# Tuning an antibody against 7,8-dihydroneopterin aldolase

The starting design is an antibody Fv set against a largely helical face of 7,8-dihydroneopterin aldolase. All structures and binding effects here are predicted by computation, with no experimental measurement behind them.

Target: MPLISRHVFVEGLKVEAAIGVYDYEHGRTQPLIIDADIRIGLHLIKGLKDTLNYEMVGNLARDLIARGHIKLVETLAEDLAEAVLALPQAEEVRIRISKPEALADAERSGCTVVMRK

Starting design: VH: QVQLVESGPALVKPTQTLTLTCSFSGFSGDLKFVVASWIRQPPGKALEWLALIIAVRLNRYSSSLKTRLTISKDTSKSQVVLTMTNMDPVDTATYYCARLLIVNSDYLATLDLWGRGTLVTVSS VL: QPVLTQPPSASGTPGQRVTISCSGSSSNIGGNDVSWYQQVPGTAPKLLIYGDDERPSGVPDRFSGSKSATSASLAISGLQSEDEADYYCAASAPILGGSAVFGGGTKLTVL

Numbering runs sequentially along each chain. The heavy chain makes most of the contacts. Its CDR-H1 lies against target Glu82, Leu85, Met115 and Lys117, while CDR-H2 spans the helices carrying Asp63, Arg67 and Asp79. CDR-H3 meets target Met56, Leu60, Leu87 and Pro88, and the light chain reaches Lys49 and Asp63. The starting design serves as the current lead until a mutant improves on it.

## 1. What does heavy-chain K32R do?

The calculation favors it, and the mutant becomes the current lead. In CDR-H1, Lys32 rests against target Glu82, whereas arginine forms a salt bridge with it. The broader guanidinium group may meet the carboxylate more easily.

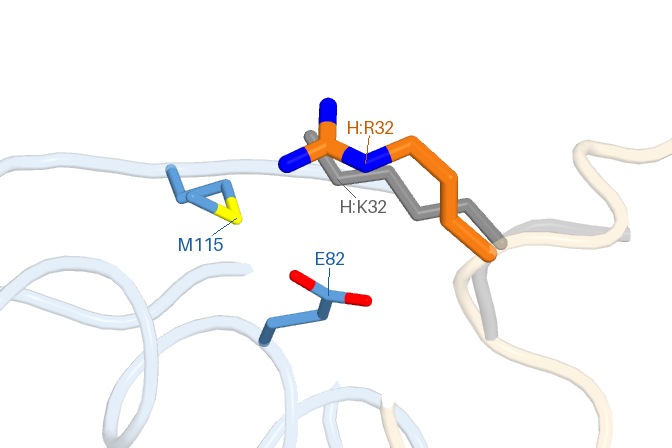
Heavy-chain K32R beside target Glu82 and Met115, with the old side chain gray, the new one orange and target residues blue. Here and below, any dashes link polar atoms that lie close in one sampled model; a bond that most other predictions lack is treated as absent in the text.

## 2. How do heavy-chain V35M and light-chain G51Y fare together?

The modelled interaction gets weaker, so neither is kept. Heavy-chain Met35 packs on target Ala86, which valine only grazes. In CDR-L2, Tyr51 lies against target Lys49 but loses glycine's backbone hydrogen bond to it. Heavy-chain Ile54 and Leu101 also lose packing, although Ile102 gains target Pro88. The added bulk may unsettle the fit, with either mutation possibly responsible.

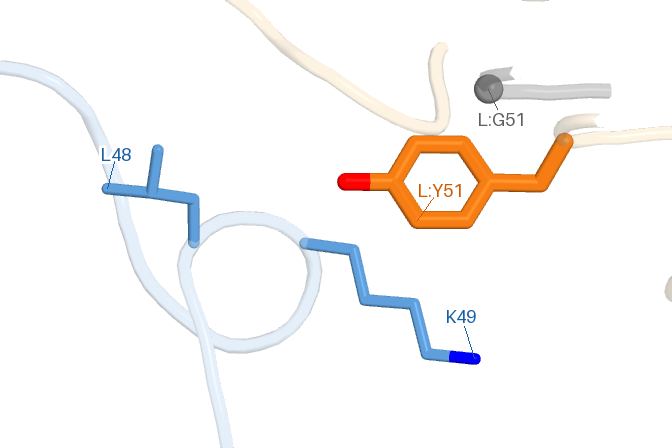
Light-chain G51Y near target Leu48 and Lys49.

## 3. What follows from heavy-chain L58N with I102V?

The pair is strongly disfavored by the calculation. Leu58, in CDR-H2, packs on target Asp63 and Leu64, but polar asparagine keeps only Leu64. In CDR-H3, Val102 holds target Leu87 and adds Pro88, which heavy-chain Leu101 gives up. The backbone hydrogen bond from heavy-chain Val56 to target Glu82 also disappears. Losing leucine's greasy surface is a plausible cause, though this mutant does not isolate it.

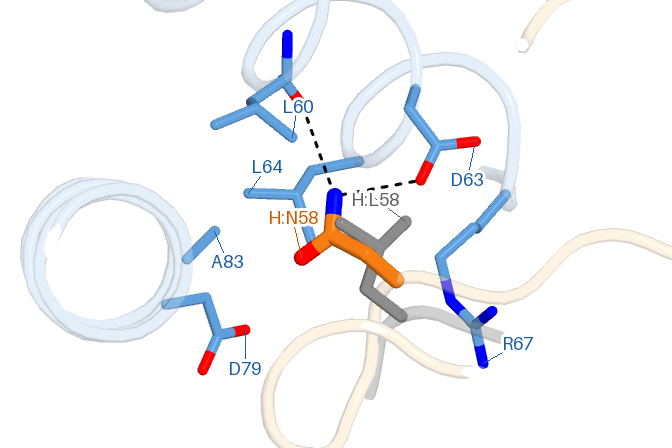
Heavy-chain L58N among target Leu60, Asp63, Leu64, Arg67, Asp79 and Ala83.

## 4. What is the effect of heavy-chain L58P?

The modelled interaction gets much weaker, and the antibody cannot be placed reliably on the target. Proline has less reach than leucine and constrains the backbone, either of which could spoil the fit against target Asp63 and Leu64.

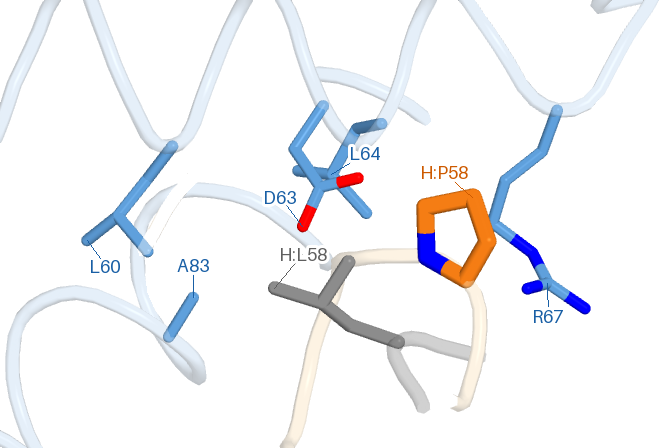
Heavy-chain L58P, laid onto the earlier design's pose, near target Leu60, Asp63, Leu64, Arg67 and Ala83.

## 5. And heavy-chain L58R?

The calculation strongly disfavors this too, again without a dependable binding geometry. Although target Asp63 is close, arginine would bring a positive charge near target Leu60, Leu64 and Arg67, a setting that probably suits leucine better.

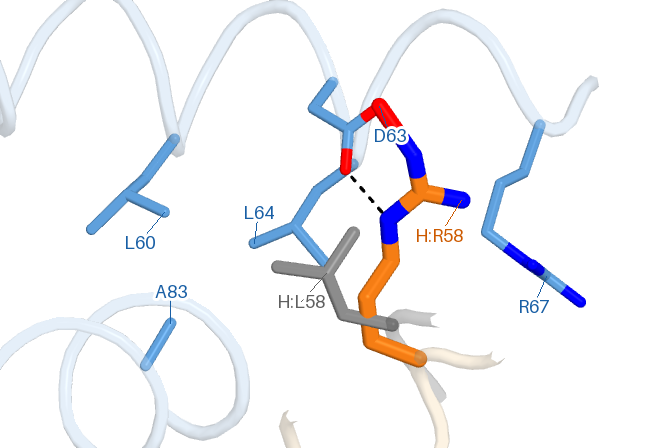
Heavy-chain L58R with target Leu60, Asp63, Leu64, Arg67 and Ala83.

## 6. What comes of heavy-chain F33R with light-chain D33Y and L96Y?

The modelled interaction becomes far weaker, and the antibody's position is uncertain. In the current lead, heavy-chain Phe33 nestles against target Glu82, Leu85, Met115 and Lys117. Light-chain Asp33 skims target Lys49, and light-chain Leu96 rests on target Asn59 and Asp63. Exchanging a well-packed ring for a charge looks costly, but the tyrosines may share the blame.

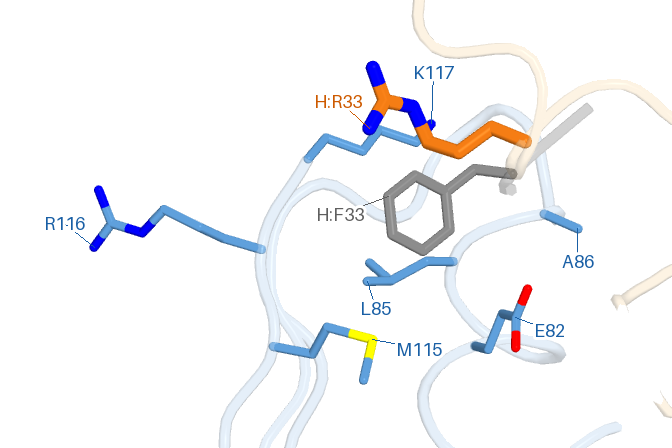
Heavy-chain F33R near target Glu82, Leu85, Ala86, Met115, Arg116 and Lys117.

## 7. How does heavy-chain N104D compare?

The modelled interaction is essentially unchanged, and the current lead stays. This CDR-H3 asparagine brushes target Leu48 and Met56, while aspartate brushes Asn53 and Met56. The new charge finds no salt-bridge partner here.

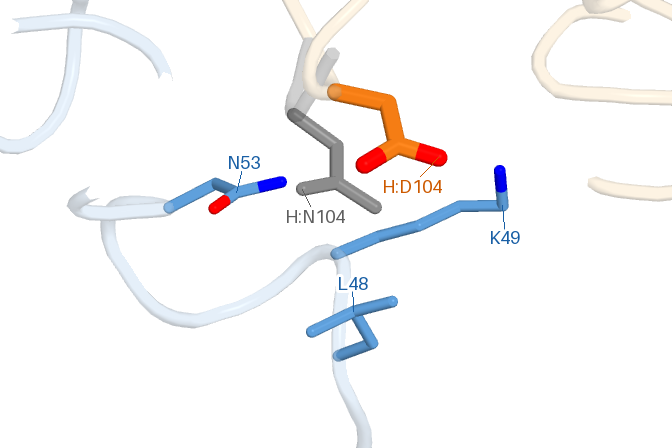
Heavy-chain N104D beside target Leu48, Lys49 and Asn53.

## 8. What do heavy-chain V35P and R60Y bring?

The modelled interaction gets stronger, and both mutations carry forward. In CDR-H1, Pro35 packs on target Ala86 with little bulk. In CDR-H2, Tyr60 replaces arginine's salt bridge to target Asp63 with a hydrogen bond and packing. Heavy-chain Asn59 also picks up a backbone hydrogen bond to target Arg67. Removing a positive charge near Arg67 may help, but the credit cannot be divided.

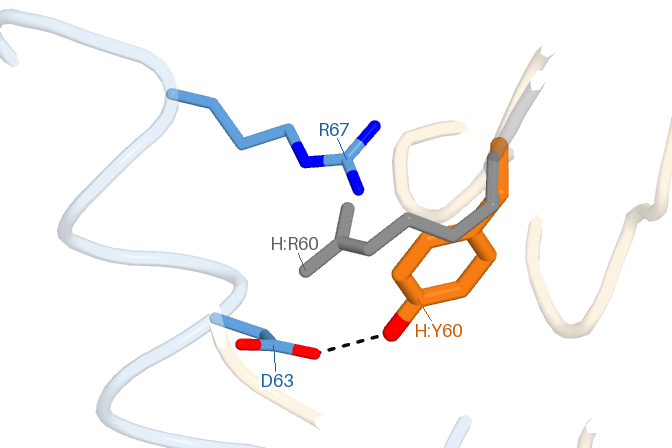
Heavy-chain R60Y next to target Asp63 and Arg67.

## 9. How does heavy-chain L58V fare?

It is heavily disfavored by the calculation. Valine keeps target Leu64 but loses Asp63, as does light-chain Leu96, and heavy-chain Val56 loses its backbone hydrogen bond to target Glu82. Hydrophobicity alone seems insufficient, so leucine's length and shape probably matter.

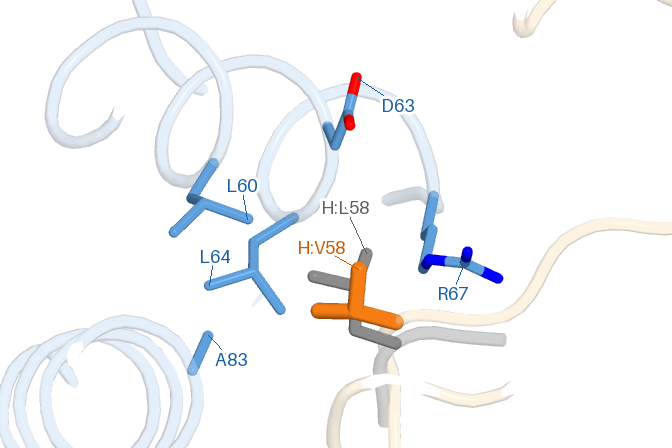
Heavy-chain L58V among target Leu60, Asp63, Leu64, Arg67 and Ala83.

## 10. What if heavy-chain L58V comes with L101T?

The modelled interaction is again much weaker than the current lead's. Val58 holds only target Leu64, and the smaller Thr101 in CDR-H3 gives up leucine's packing on target Pro88. Light-chain Glu54 also slips from target Lys49. Since L58V is so costly alone, threonine's own effect is unclear.

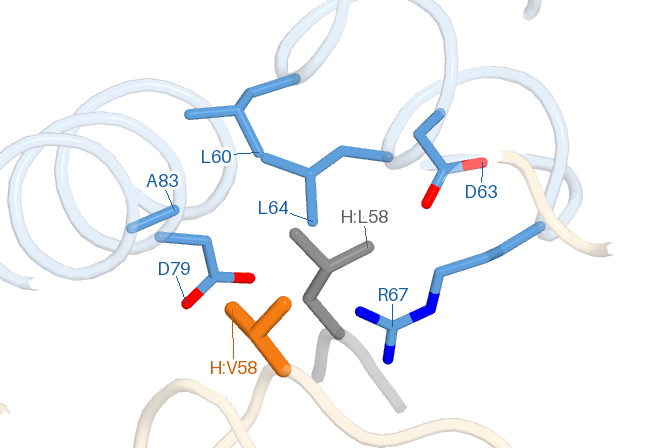
Heavy-chain L58V near target Leu60, Asp63, Leu64, Arg67, Asp79 and Ala83.

## 11. What results from heavy-chain N59P with Y60K?

The calculation disfavors the pair. Pro59 lies against target Arg67 without asparagine's backbone and side-chain hydrogen bonds. Lys60 trades tyrosine's hydrogen bond and packing at target Asp63 for a salt bridge, and light-chain Leu96 leaves Asp63. The new charge pair, with added packing from heavy-chain Ile54 and Val56, apparently fails to offset these losses.

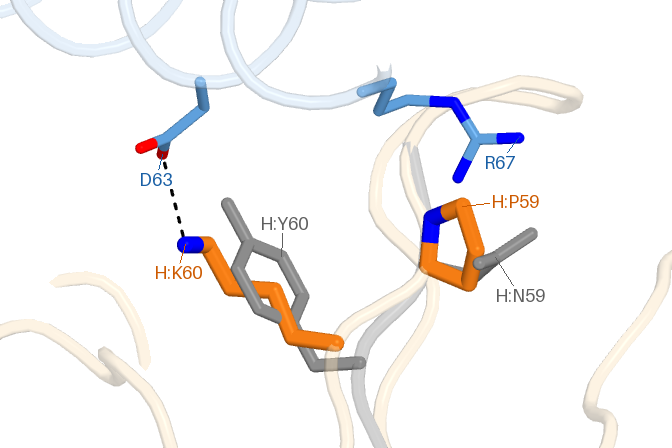
Heavy-chain Y60K and N59P beside target Asp63 and Arg67.

## 12. How do heavy-chain V56K, V103Y and N104D work out?

This mutant is favored by the calculation and becomes the current lead. Lys56 keeps valine's backbone hydrogen bond to target Glu82. In CDR-H3, positions 103 and 104 go from glancing contact to engaging target Lys49, with tyrosine packing on it and aspartate forming a salt bridge. These gains may outweigh the packing lost by heavy-chain Ile54 and Tyr60 and light-chain Glu54. N104D alone was neutral in an earlier lead, so its salt bridge probably depends on its surroundings.

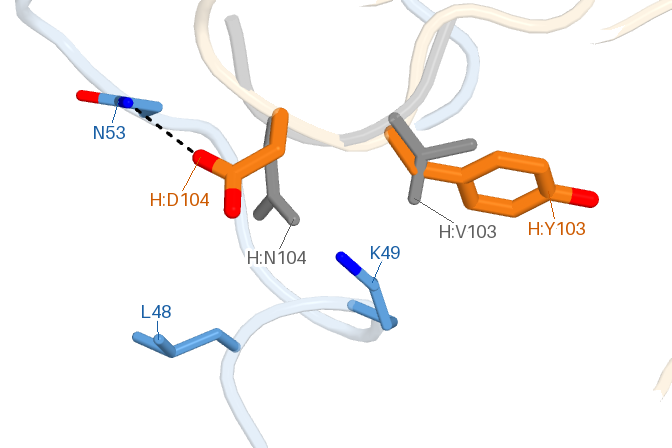
Heavy-chain N104D and V103Y near target Leu48, Lys49 and Asn53.

## 13. What about heavy-chain G29V and L108Y with light-chain G31R?

The modelled interaction weakens, and all three are dropped. None of these CDR positions touches the target consistently before or after, so contacts do not explain the result. Replacing flexible glycines might alter the loops' shapes.

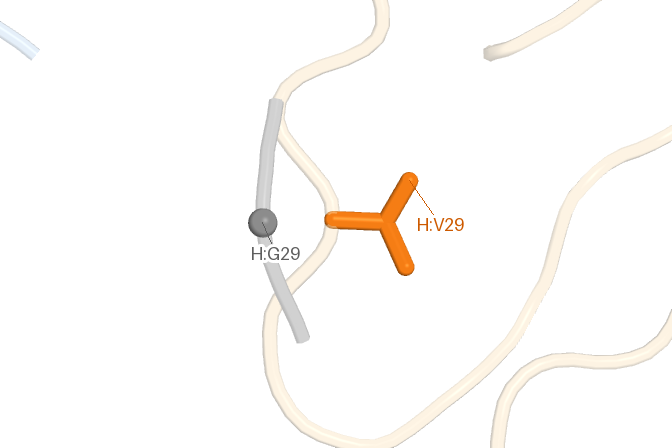
Heavy-chain G29V, with no target residue close enough to draw.

## 14. What does heavy-chain P35Y change?

The calculation disfavors it by a wide margin. Tyrosine keeps proline's packing on target Ala86 and adds a hydrogen bond to the backbone of target Ala83, while light-chain Leu96 gains target Asn59. However, heavy-chain Ala55 and Lys56 both lose their hold on target Glu82. The large ring probably displaces CDR-H2.

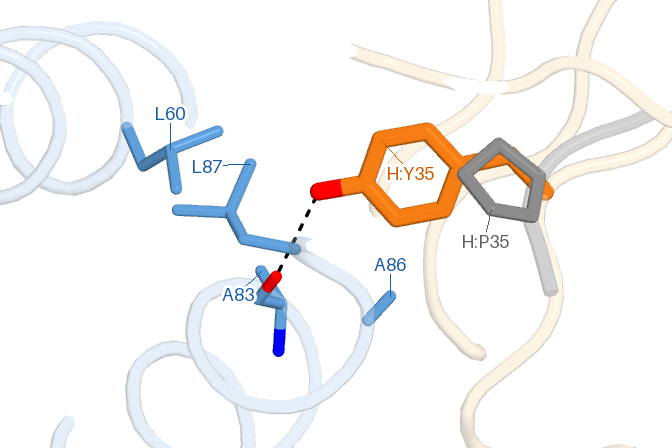
Heavy-chain P35Y among target Leu60, Ala83, Ala86 and Leu87.

## 15. How do heavy-chain R32K and light-chain E54Q compare?

The calculation is indifferent, so the current lead stands. In this background, heavy-chain Arg32 simply packs on target Glu82, and lysine does likewise. In CDR-L2, Gln54 gives up only a faint contact with target Lys49. Arginine's earlier advantage may therefore depend on context.

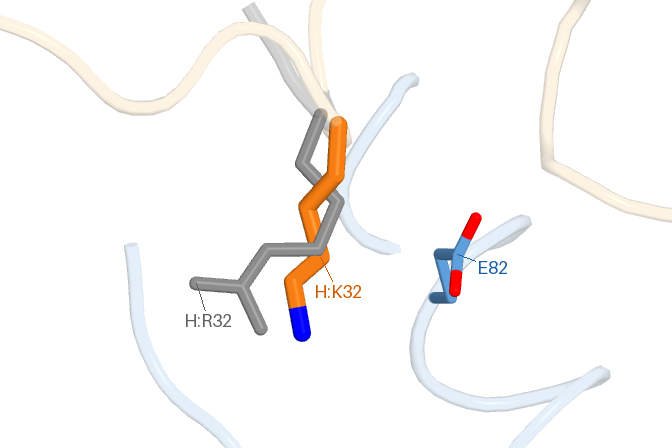
Heavy-chain R32K beside target Glu82.

## The resulting design

The best design overall is mutant 12, carrying heavy-chain K32R, V35P, V56K, R60Y, V103Y and N104D. Its modelled interaction is far stronger than the starting design's, and its interface is predicted with confidence.

Final design: VH: QVQLVESGPALVKPTQTLTLTCSFSGFSGDLRFVPASWIRQPPGKALEWLALIIAKRLNYYSSSLKTRLTISKDTSKSQVVLTMTNMDPVDTATYYCARLLIYDSDYLATLDLWGRGTLVTVSS VL: QPVLTQPPSASGTPGQRVTISCSGSSSNIGGNDVSWYQQVPGTAPKLLIYGDDERPSGVPDRFSGSKSATSASLAISGLQSEDEADYYCAASAPILGGSAVFGGGTKLTVL

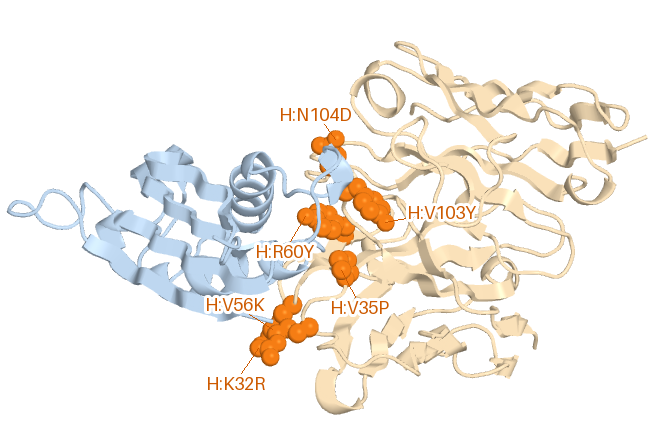
The whole final complex, with the target pale blue, the antibody pale orange and side chains that differ from the start as orange spheres.

## What this target wants

Most clearly, the predictions favor leucine at heavy-chain position 58, against target Asp63 and Leu64. Around it in CDR-H2, they favor Arg57 pairing with target Asp79, Asn59 and Tyr60 hydrogen-bonding to target Arg67 and Asp63, and the backbone at position 56 bonding to target Glu82.

In CDR-H1, the preferred designs have arginine or lysine at 32 beside target Glu82, an aromatic ring at 33 against target Leu85 and Met115, and a compact residue at 35 by target Ala86. In CDR-H3, they keep Ile102 on target Leu87 and meet target Lys49 with aromatic Tyr103 and acidic Asp104, joined by light-chain Tyr50. Several of these preferences rest on combined mutations or on contacts alone.

The predictions argue against shorter, polar or charged replacements for heavy-chain Leu58 and against bulk at heavy-chain position 35. They also discourage gaining a contact at the cost of hydrogen bonds to target Glu82 or Arg67.